# Fitting a nanobody to a Lactobacillus helix-turn-helix protein

Our target is a helix-turn-helix domain-containing protein from Lactobacillus: MKIGQALKEERQKLGLTQEQMIKGIINKGHYSKIERGLESTSIDTLFRILLKHHIDISDFFNKVKDN

Our starting binder is this nanobody: QVQLVETGGGLVQPGGSLRLSCAASGFLSDDYVIGWARQVPGKGLEWVSYIASSGEPIYQDSVKGRFTISRDNAKSTVYLQMNSLKPEDTAVYYCATYSVDYGSGSARSSWGQGTQVTVSS

Folding the sequences together gives this model.
């Protein structure tokens, strides 16, 4: 699974809007492109998003490792 | 590939302090995080703290104000200063790196062998 798709799935599982997912980290327009696979994200930004919402980092990276 | 070596674990009394070190050698990409995870007995692995190559530290809520992560860029070494230690901090502490492969959209990780931290009376 690609990183952008995995982020979208975790966001929808939590019932969050895109802005709620990334508030205080990056802007919504940038994040929308990341979810759609149109832009890359830094590993630092990815970790901040995952930690903010208590998403298990090992589980998340296992989903994106082999795709 | 990256090799990671942890040092500084041990036995300490509640309220005590320890400083963990993680020496990184081998190839690191320009965009990575390095930090500490811990395996608490009877629980899964949890991240404790990480720092990006740019230097900004991030902490789990349970360690904020007690632990400080820092990096010595000249030595390719990351430190975790652990103060006000509690029995709940007892775990095997692993140094780890994560990076993103922008070409494939996949991720990579590398892990050390771990160092035991025991907080007990």
């Amino acid at each position: 699974m690609k990183i952008g798709q995995a982020l979208k799935e975790e966001r929808q599982k939590l019932g969050l809007t895109q802005e709620q997912m990334i508030k205080g980290i990056i802007n919504k327009g940038h994040y929308s492109k990341i979810e759609r696979g149109l832009e890359s994200t830094s590993i630092d930004t990815l970790f901040r998003i995952l930690l903010k919402h208590h998403i298990d980092i090992s589980d998340f990276f296992n989903k994106v490792k082999d795709n | 590939q990256v090799q990671l070596v942890e040092t500084g674990g041990g036995l300490v009394q509640p309220g005590g302090s320890l400083r963990l070190s993680c020496a990184a050698s081998g190839f690191l990409s320009d965009d990575y995080v390095i930090g500490w995870a811990r395996q608490v007995p009877g629980k899964g692995l949890e991240w404790v703290s990480y720092i990006a190559s740019s230097g900004e530290p991030i902490y789990q809520d349970s360690v904020k104000g007690r632990f400080t992560i820092s990096r010595d860029n000249a030595k390719s070494t990351v430190y975790l200063q652990m103060n006000s230690l509690k029995p709940e901090d007892t775990a095997v502490y692993y140094c780890a790196t994560y990076s993103v492969d922008y070409g494939s959209g996949s991720a990579r990780s590398s892990w050390g062998q771990g160092t035991q931290v025991t907080v007990s009376s």

Numbering runs sequentially along each chain, without an antibody scheme. Every structure and change in binding here is predicted, not measured.

Let's begin with the site. The target's helices present a hydrophobic patch that includes Ile3, Ile43, Phe47, Leu51, Ile57 and Phe61. The nanobody covers it with Val33 from CDR1, Trp47 and Tyr50 from the framework and CDR2, and Tyr98, Val100 and Ala107 from CDR3. Nearby, its Glu56 forms a salt bridge with target Arg48. Each design is built on the best so far, which I call the incumbent.

## The hydrophobic patch and its borders

We start with p.Tyr98Asn, and the binding outlook is likely negative. Binder Tyr98 lies against target Ile43, Phe47, Ile57 and Phe61, whereas the asparagine cannot be placed reliably. A short, polar amide is presumably a poor substitute for a broad ring on so greasy a surface. We keep the starting design.

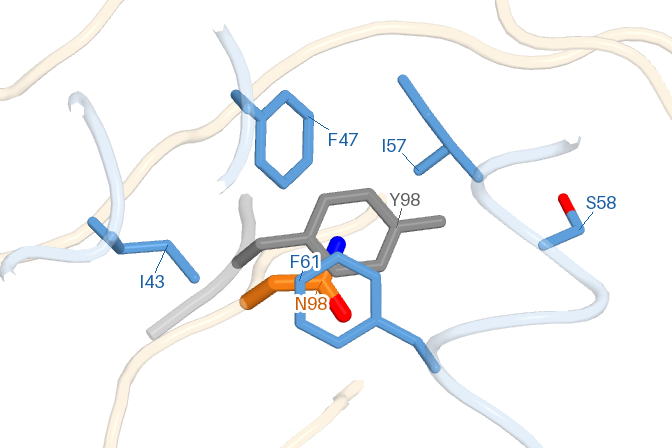
Here is p.Tyr98Asn, with the old side chain gray, the new one orange, and target Ile43, Phe47, Ile57 and Phe61 blue. The close-ups each come from a single predicted structure, whose polar contacts are dashed; a bond that most other predictions lack is treated as absent in the text.

With p.Ala52Leu/p.Gly105Tyr, the binder is expected to bind far more tightly. In CDR2, Ala52 rests on target Asp44, while the longer leucine reaches target Phe47. In CDR3, Gly105 only grazes the target, while tyrosine lies against target Gly37 and Ser40 and makes a main-chain hydrogen bond with target Ile3. Binder Ser53 also gains hydrogen bonds to target Asp44, and packing shifts around binder Trp47 and Tyr50. We cannot divide the credit, and both edits enter the new incumbent.

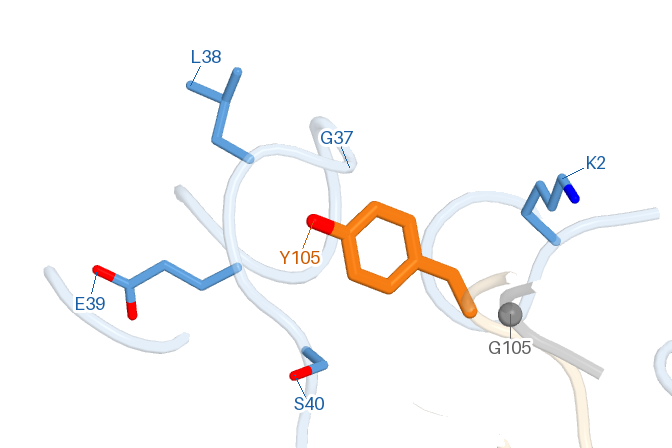
The p.Gly105Tyr edit is shown beside target Lys2 and Gly37 through Ser40.

Next, p.Tyr98Leu/p.Ser106Ile likely makes a looser binder than the incumbent. Leu98 keeps target Phe47 and Phe61 but lets go of Ile43 and Ile57. Binder Ile106 settles against target Lys2 and Asp66, while binder Ser104 loses its backbone hydrogen bond to that lysine. Hydrophobicity without the ring's reach may be insufficient at binder position 98, though either edit could be responsible. Neither is kept.

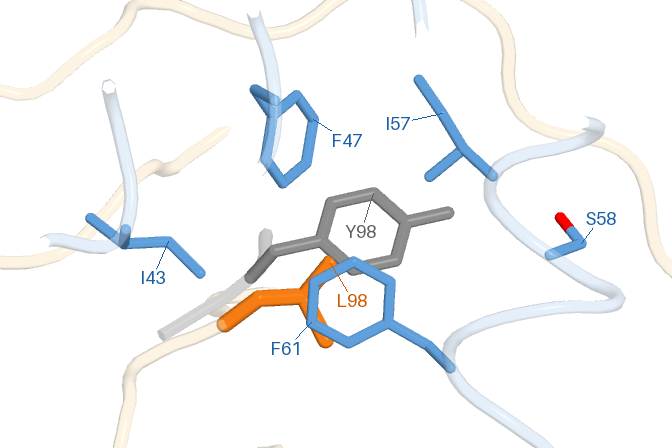
This view places p.Tyr98Leu among target Ile43, Phe47, Ile57 and Phe61.

After p.Asp31Gln/p.Ser104Ile, the predicted affinity is about the same, so the incumbent stays. Binder residue 31, in CDR1, only brushes target Ile43 in either form. Ile104 gives up the serine's backbone hydrogen bond to target Lys2 and makes little contact, which suggests that this bond contributes little.

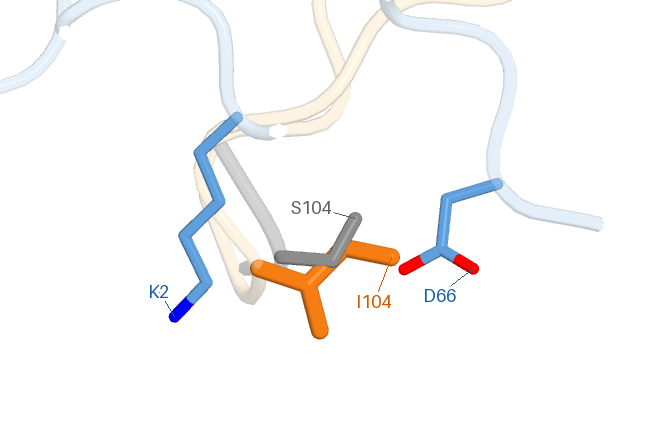
Here p.Ser104Ile appears with target Lys2 and Asp66.

In the modelled complex, the p.Ala107Phe variant binds less favorably than the incumbent. Binder Ala107 touches target Phe61 and shares a main-chain hydrogen bond with target Val64. Phenylalanine contacts both residues but loses that bond, and the CDR3 backbone bonds to target Lys2 and Ile3 go too. My reading is that the rigid ring displaces the loop. We drop the edit.

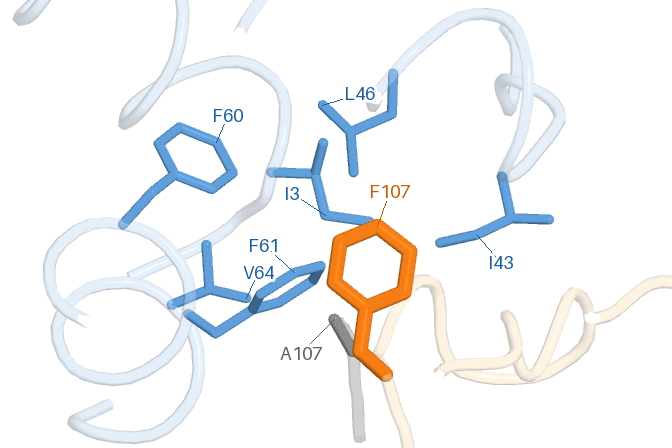
Target Ile3, Ile43, Leu46, Phe60, Phe61 and Val64 surround p.Ala107Phe.

## CDR2 and the binder's tyrosines

For p.Ile58Glu, the binding outlook is likely neutral. Both side chains lean on target Leu51, and binder Leu52 picks up contact with target Arg48. Glutamate's methylene groups can probably supply the modest packing needed at this CDR2 position. The incumbent is unchanged.

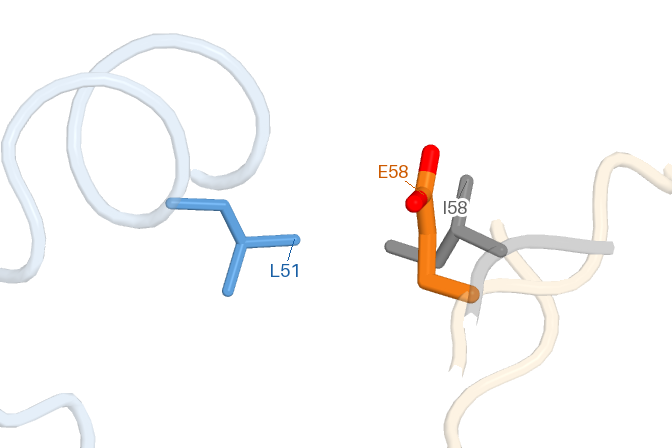
We see p.Ile58Glu next to target Leu51.

With p.Ser54Asn/p.Tyr102Met, the binder is expected to bind about as tightly. Binder residue 54 keeps its backbone hydrogen bond to target Asp44. In CDR3, Met102 rests on target Ser40 as the tyrosine does, and adds a backbone hydrogen bond there. Neither original side chain seems essential, but we carry neither edit forward.

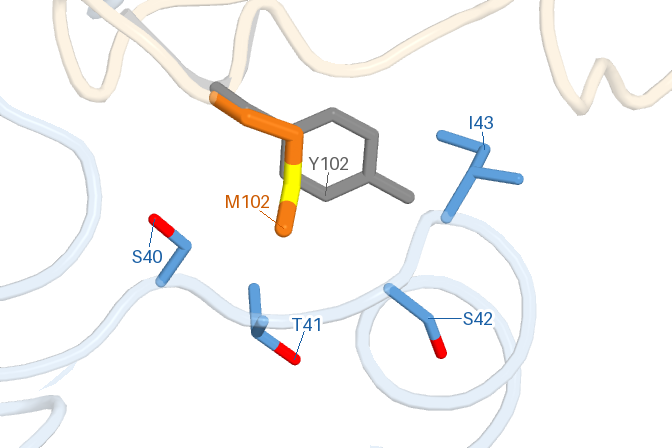
The p.Tyr102Met edit appears alongside target Ser40 through Ile43.

The edit p.Tyr50Trp likely leaves the binder neither tighter nor looser. Either aromatic ring meets target Phe47, and the larger indole finds no additional partner, which may explain the tie. Binder Tyr50 stays.

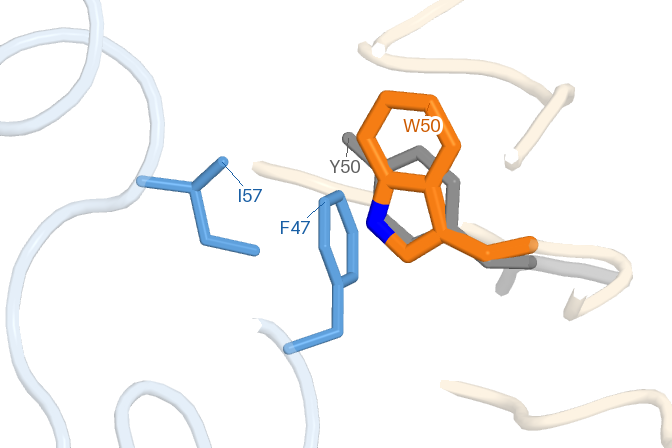
Here is p.Tyr50Trp with target Phe47 and Ile57.

After p.Leu52Val/p.Tyr98Phe, the computed affinity is lower. Phe98 retains all the tyrosine's packing partners. The shorter Val52, however, retreats from target Phe47 to Asp44, and binder Ser53 loses a hydrogen bond to that aspartate. The contacts point toward the valine, although we cannot exclude a cost from removing the tyrosine's hydroxyl. Both edits are set aside.

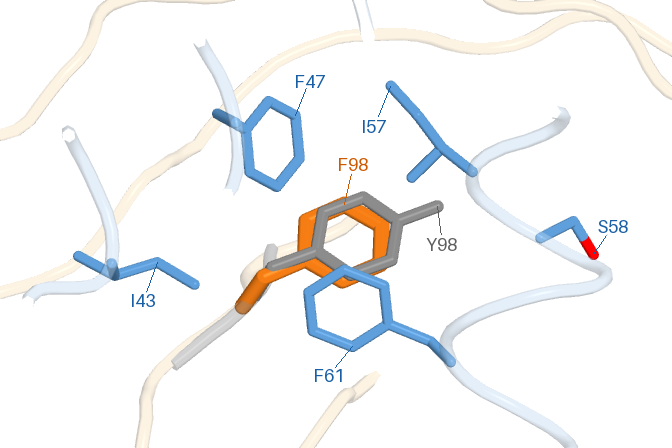
This close-up shows p.Tyr98Phe against target Ile43, Phe47, Ile57 and Phe61.

## CDR3 and the target's chain ends

In the modelled complex, p.Ser109Asp binds more favorably than the incumbent. Binder Ser109 has no lasting contact with the target, but aspartate forms a salt bridge with target Lys65. Binder Tyr102 also gains a backbone hydrogen bond to target Ser40. Pairing opposite charges beside the hydrophobic patch plausibly explains the gain, and this design becomes the incumbent.

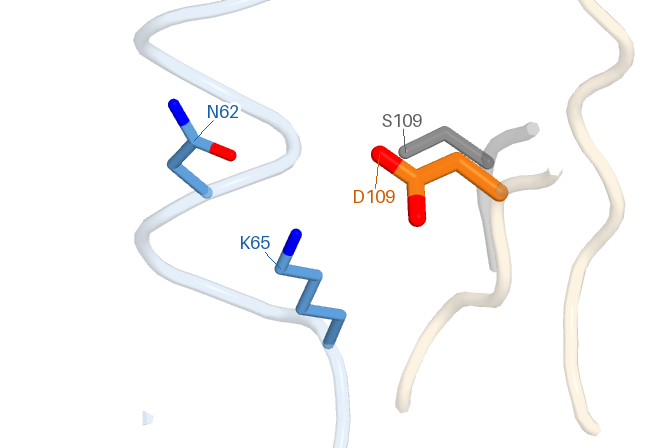
The p.Ser109Asp edit is drawn with target Asn62 and Lys65.

For p.Ser106Thr/p.Asp109Ser, the binding outlook is likely neutral. Binder residue 106 trades a hydrogen bond to target Asp66 for packing against it, and restoring Ser109 removes the salt bridge. The contacts do not explain the tie: threonine may compensate, or the bridge may be worth less than it seems. We retain Ser106 and Asp109.

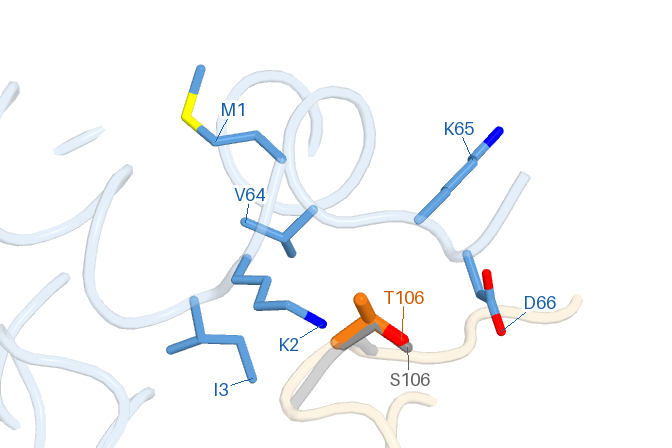
We see p.Ser106Thr with target Met1 through Ile3 and Val64 through Asp66.

With p.Tyr105Gly/p.Ala107Ile, the binder is expected to bind less tightly. Glycine gives up the packing against target Gly37, Glu39 and Ser40 and the main-chain bond to target Ile3. Binder Ile107 reaches target Ile3 but loses the main-chain bond to target Val64, and binder Tyr98 slips off target Ile57. A more flexible loop or an awkward beta-branched side chain could be responsible. The incumbent stands.

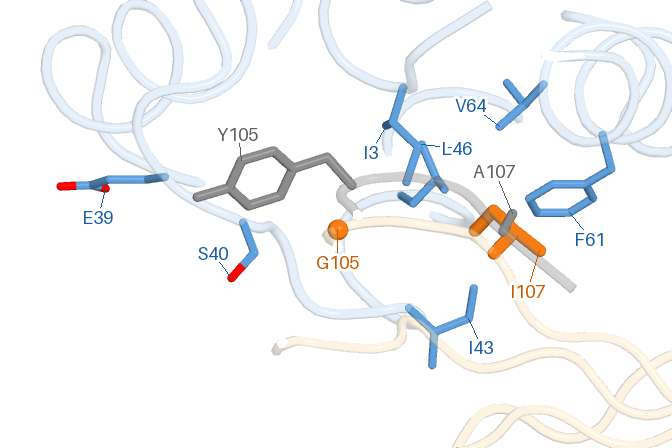
Here p.Tyr105Gly/p.Ala107Ile appears with target residues including Ile3, Glu39, Ser40, Phe61 and Val64.

The pair p.Val100Ile/p.Tyr105Asp likely makes the binder neither tighter nor looser, and is not kept. Ile100 adds target Thr41 and Ser42 to the valine's partners, Ile3 and Ile43. Asp105 loses the ring's packing but preserves the main-chain bond to target Ile3. Perhaps backbone shape matters more than the ring here, or perhaps the isoleucine offsets a loss.

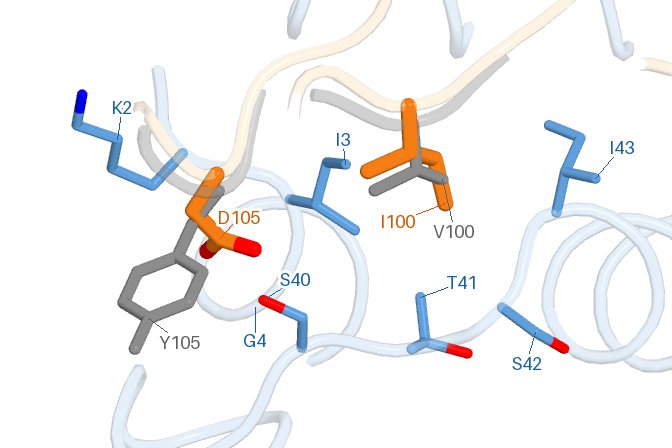
This view shows p.Val100Ile/p.Tyr105Asp with target Lys2 through Gly4 and Ser40 through Ile43.

After p.Ile34Met/p.Ala107Leu, the predicted affinity is higher. Binder residue 34, in CDR1, makes no consistent target contact in either form. Leu107 gives up alanine's main-chain bond, but extends its packing from target Phe61 and Val64 to Ile3, Leu46 and Phe60. Meanwhile, binder Tyr50 takes over target Leu51 and Ile57 from binder Trp47. Leucine appears to fill a hydrophobic pocket, though methionine could contribute indirectly. Both edits join the incumbent.

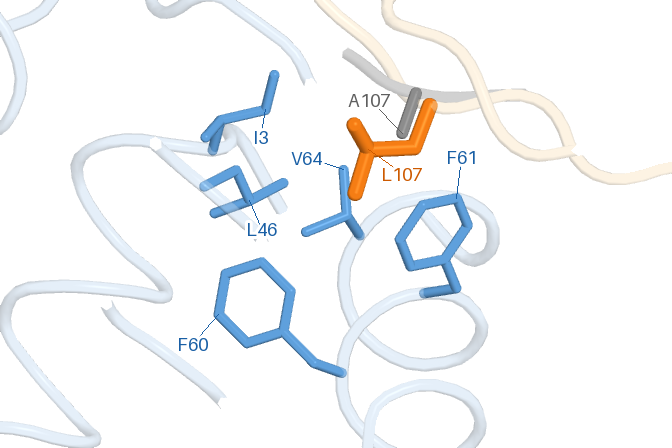
The p.Ala107Leu edit sits among target Ile3, Leu46, Phe60, Phe61 and Val64.

## Around target Ile43, Phe47 and Phe61

In the modelled complex, p.Val33Ile/p.Tyr50Pro binds far less favorably than the incumbent. Ile33 touches target Ile43 and Phe47 just as valine does. Pro50 keeps target Phe47 but loses Leu51 and Ile57. Proline is the likelier cause, since it removes an aromatic surface and can distort a beta strand, but it is not tested alone. We take neither edit.

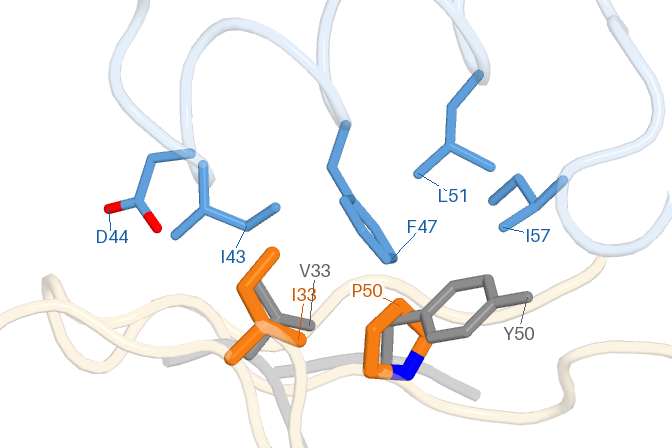
Here is p.Val33Ile/p.Tyr50Pro beside target Ile43, Asp44, Phe47, Leu51 and Ile57.

For p.Val100Leu/p.Leu107Phe, the binding outlook is likely strongly negative. Leu100 adds contact with target Thr41 and Ser42. Phe107 gains target Ile43 but loses Ile3, Leu46 and Phe60, while binder Tyr98 loses its hold on target Ile43. The ring may sit outside the pocket and crowd its neighbors. The incumbent stays.

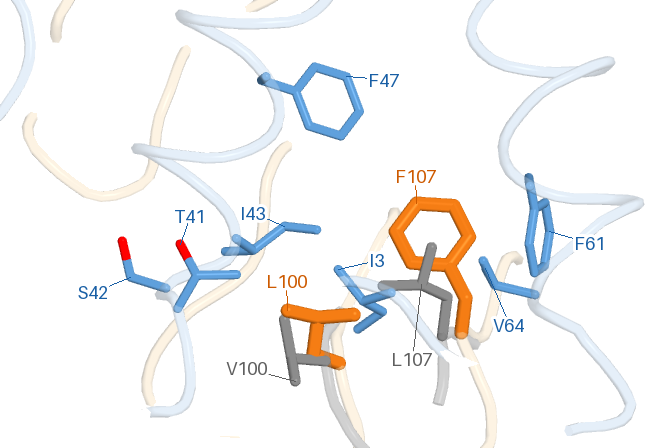
We see p.Val100Leu/p.Leu107Phe with target Ile3, Thr41 through Ile43, Phe47, Phe61 and Val64.

With p.Asp31Glu/p.Leu107Phe, the binder is expected to bind far less tightly. Binder Glu31, like the aspartate, only skims the target, and Phe107 again misses target Ile3, Leu46 and Phe60. Every design with this phenylalanine fares worse, including the single edit from alanine, so a poor fit is the simplest inference. Neither edit is kept.

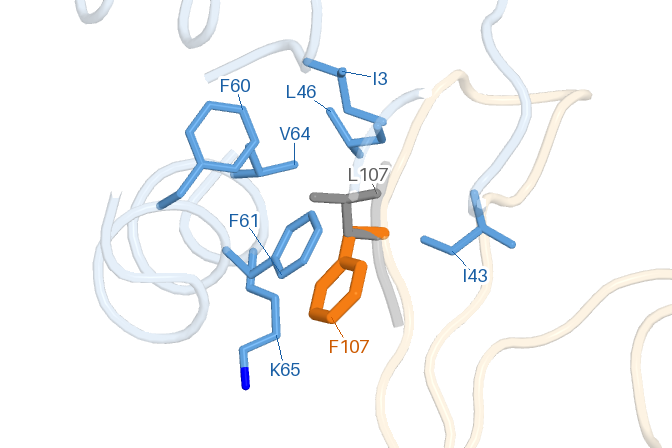
The p.Leu107Phe edit is shown with target Ile3, Ile43, Leu46, Phe60, Phe61 and Val64.

## The whole interface

The best design carries p.Ile34Met/p.Ala52Leu/p.Gly105Tyr/p.Ala107Leu/p.Ser109Asp. Its interface is confidently modelled, and it is predicted to bind far better than the start.

Here is its sequence: QVQLVETGGGLVQPGGSLRLSCAASGFLSDDYVMGWARQVPGKGLEWVSYILSSGEPIYQDSVKGRFTISRDNAKSTVYLQMNSLKPEDTAVYYCATYSVDYGSYSLRDSWGQGTQVTVSS

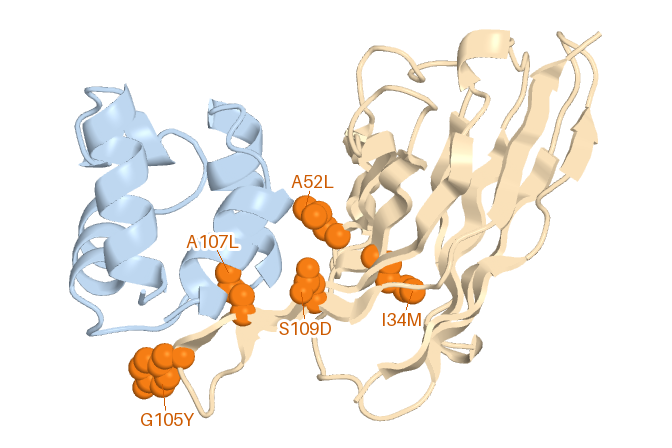
The whole complex shows the target in pale blue and the binder in pale orange, with side chains changed from the start as orange spheres.

So what does this target want? The predictions favor hydrophobic side chains of well-matched shape. That means binder Tyr98 spanning target Ile43, Phe47, Ile57 and Phe61, and binder Leu107 in the pocket lined by target Ile3, Leu46 and Phe60. Around target Phe47, they favor an aromatic ring at binder position 50 and leucine's reach at 52, with Val33 alongside.

At the polar rim, the favored design has binder Ser53 and Ser54 hydrogen bonding to target Asp44, and binder Glu56 and Asp109 pairing with target Arg48 and Lys65, respectively. It has tyrosine at binder position 105, though aspartate is tolerated together with Ile100. Binder positions 31, 54, 58, 102 and 104 accept some substitution with little predicted change.

The predictions argue against asparagine at binder position 98 and phenylalanine at 107. Less directly, through paired edits, they also disfavor proline at 50, valine at 52, leucine at 98 and glycine at 105.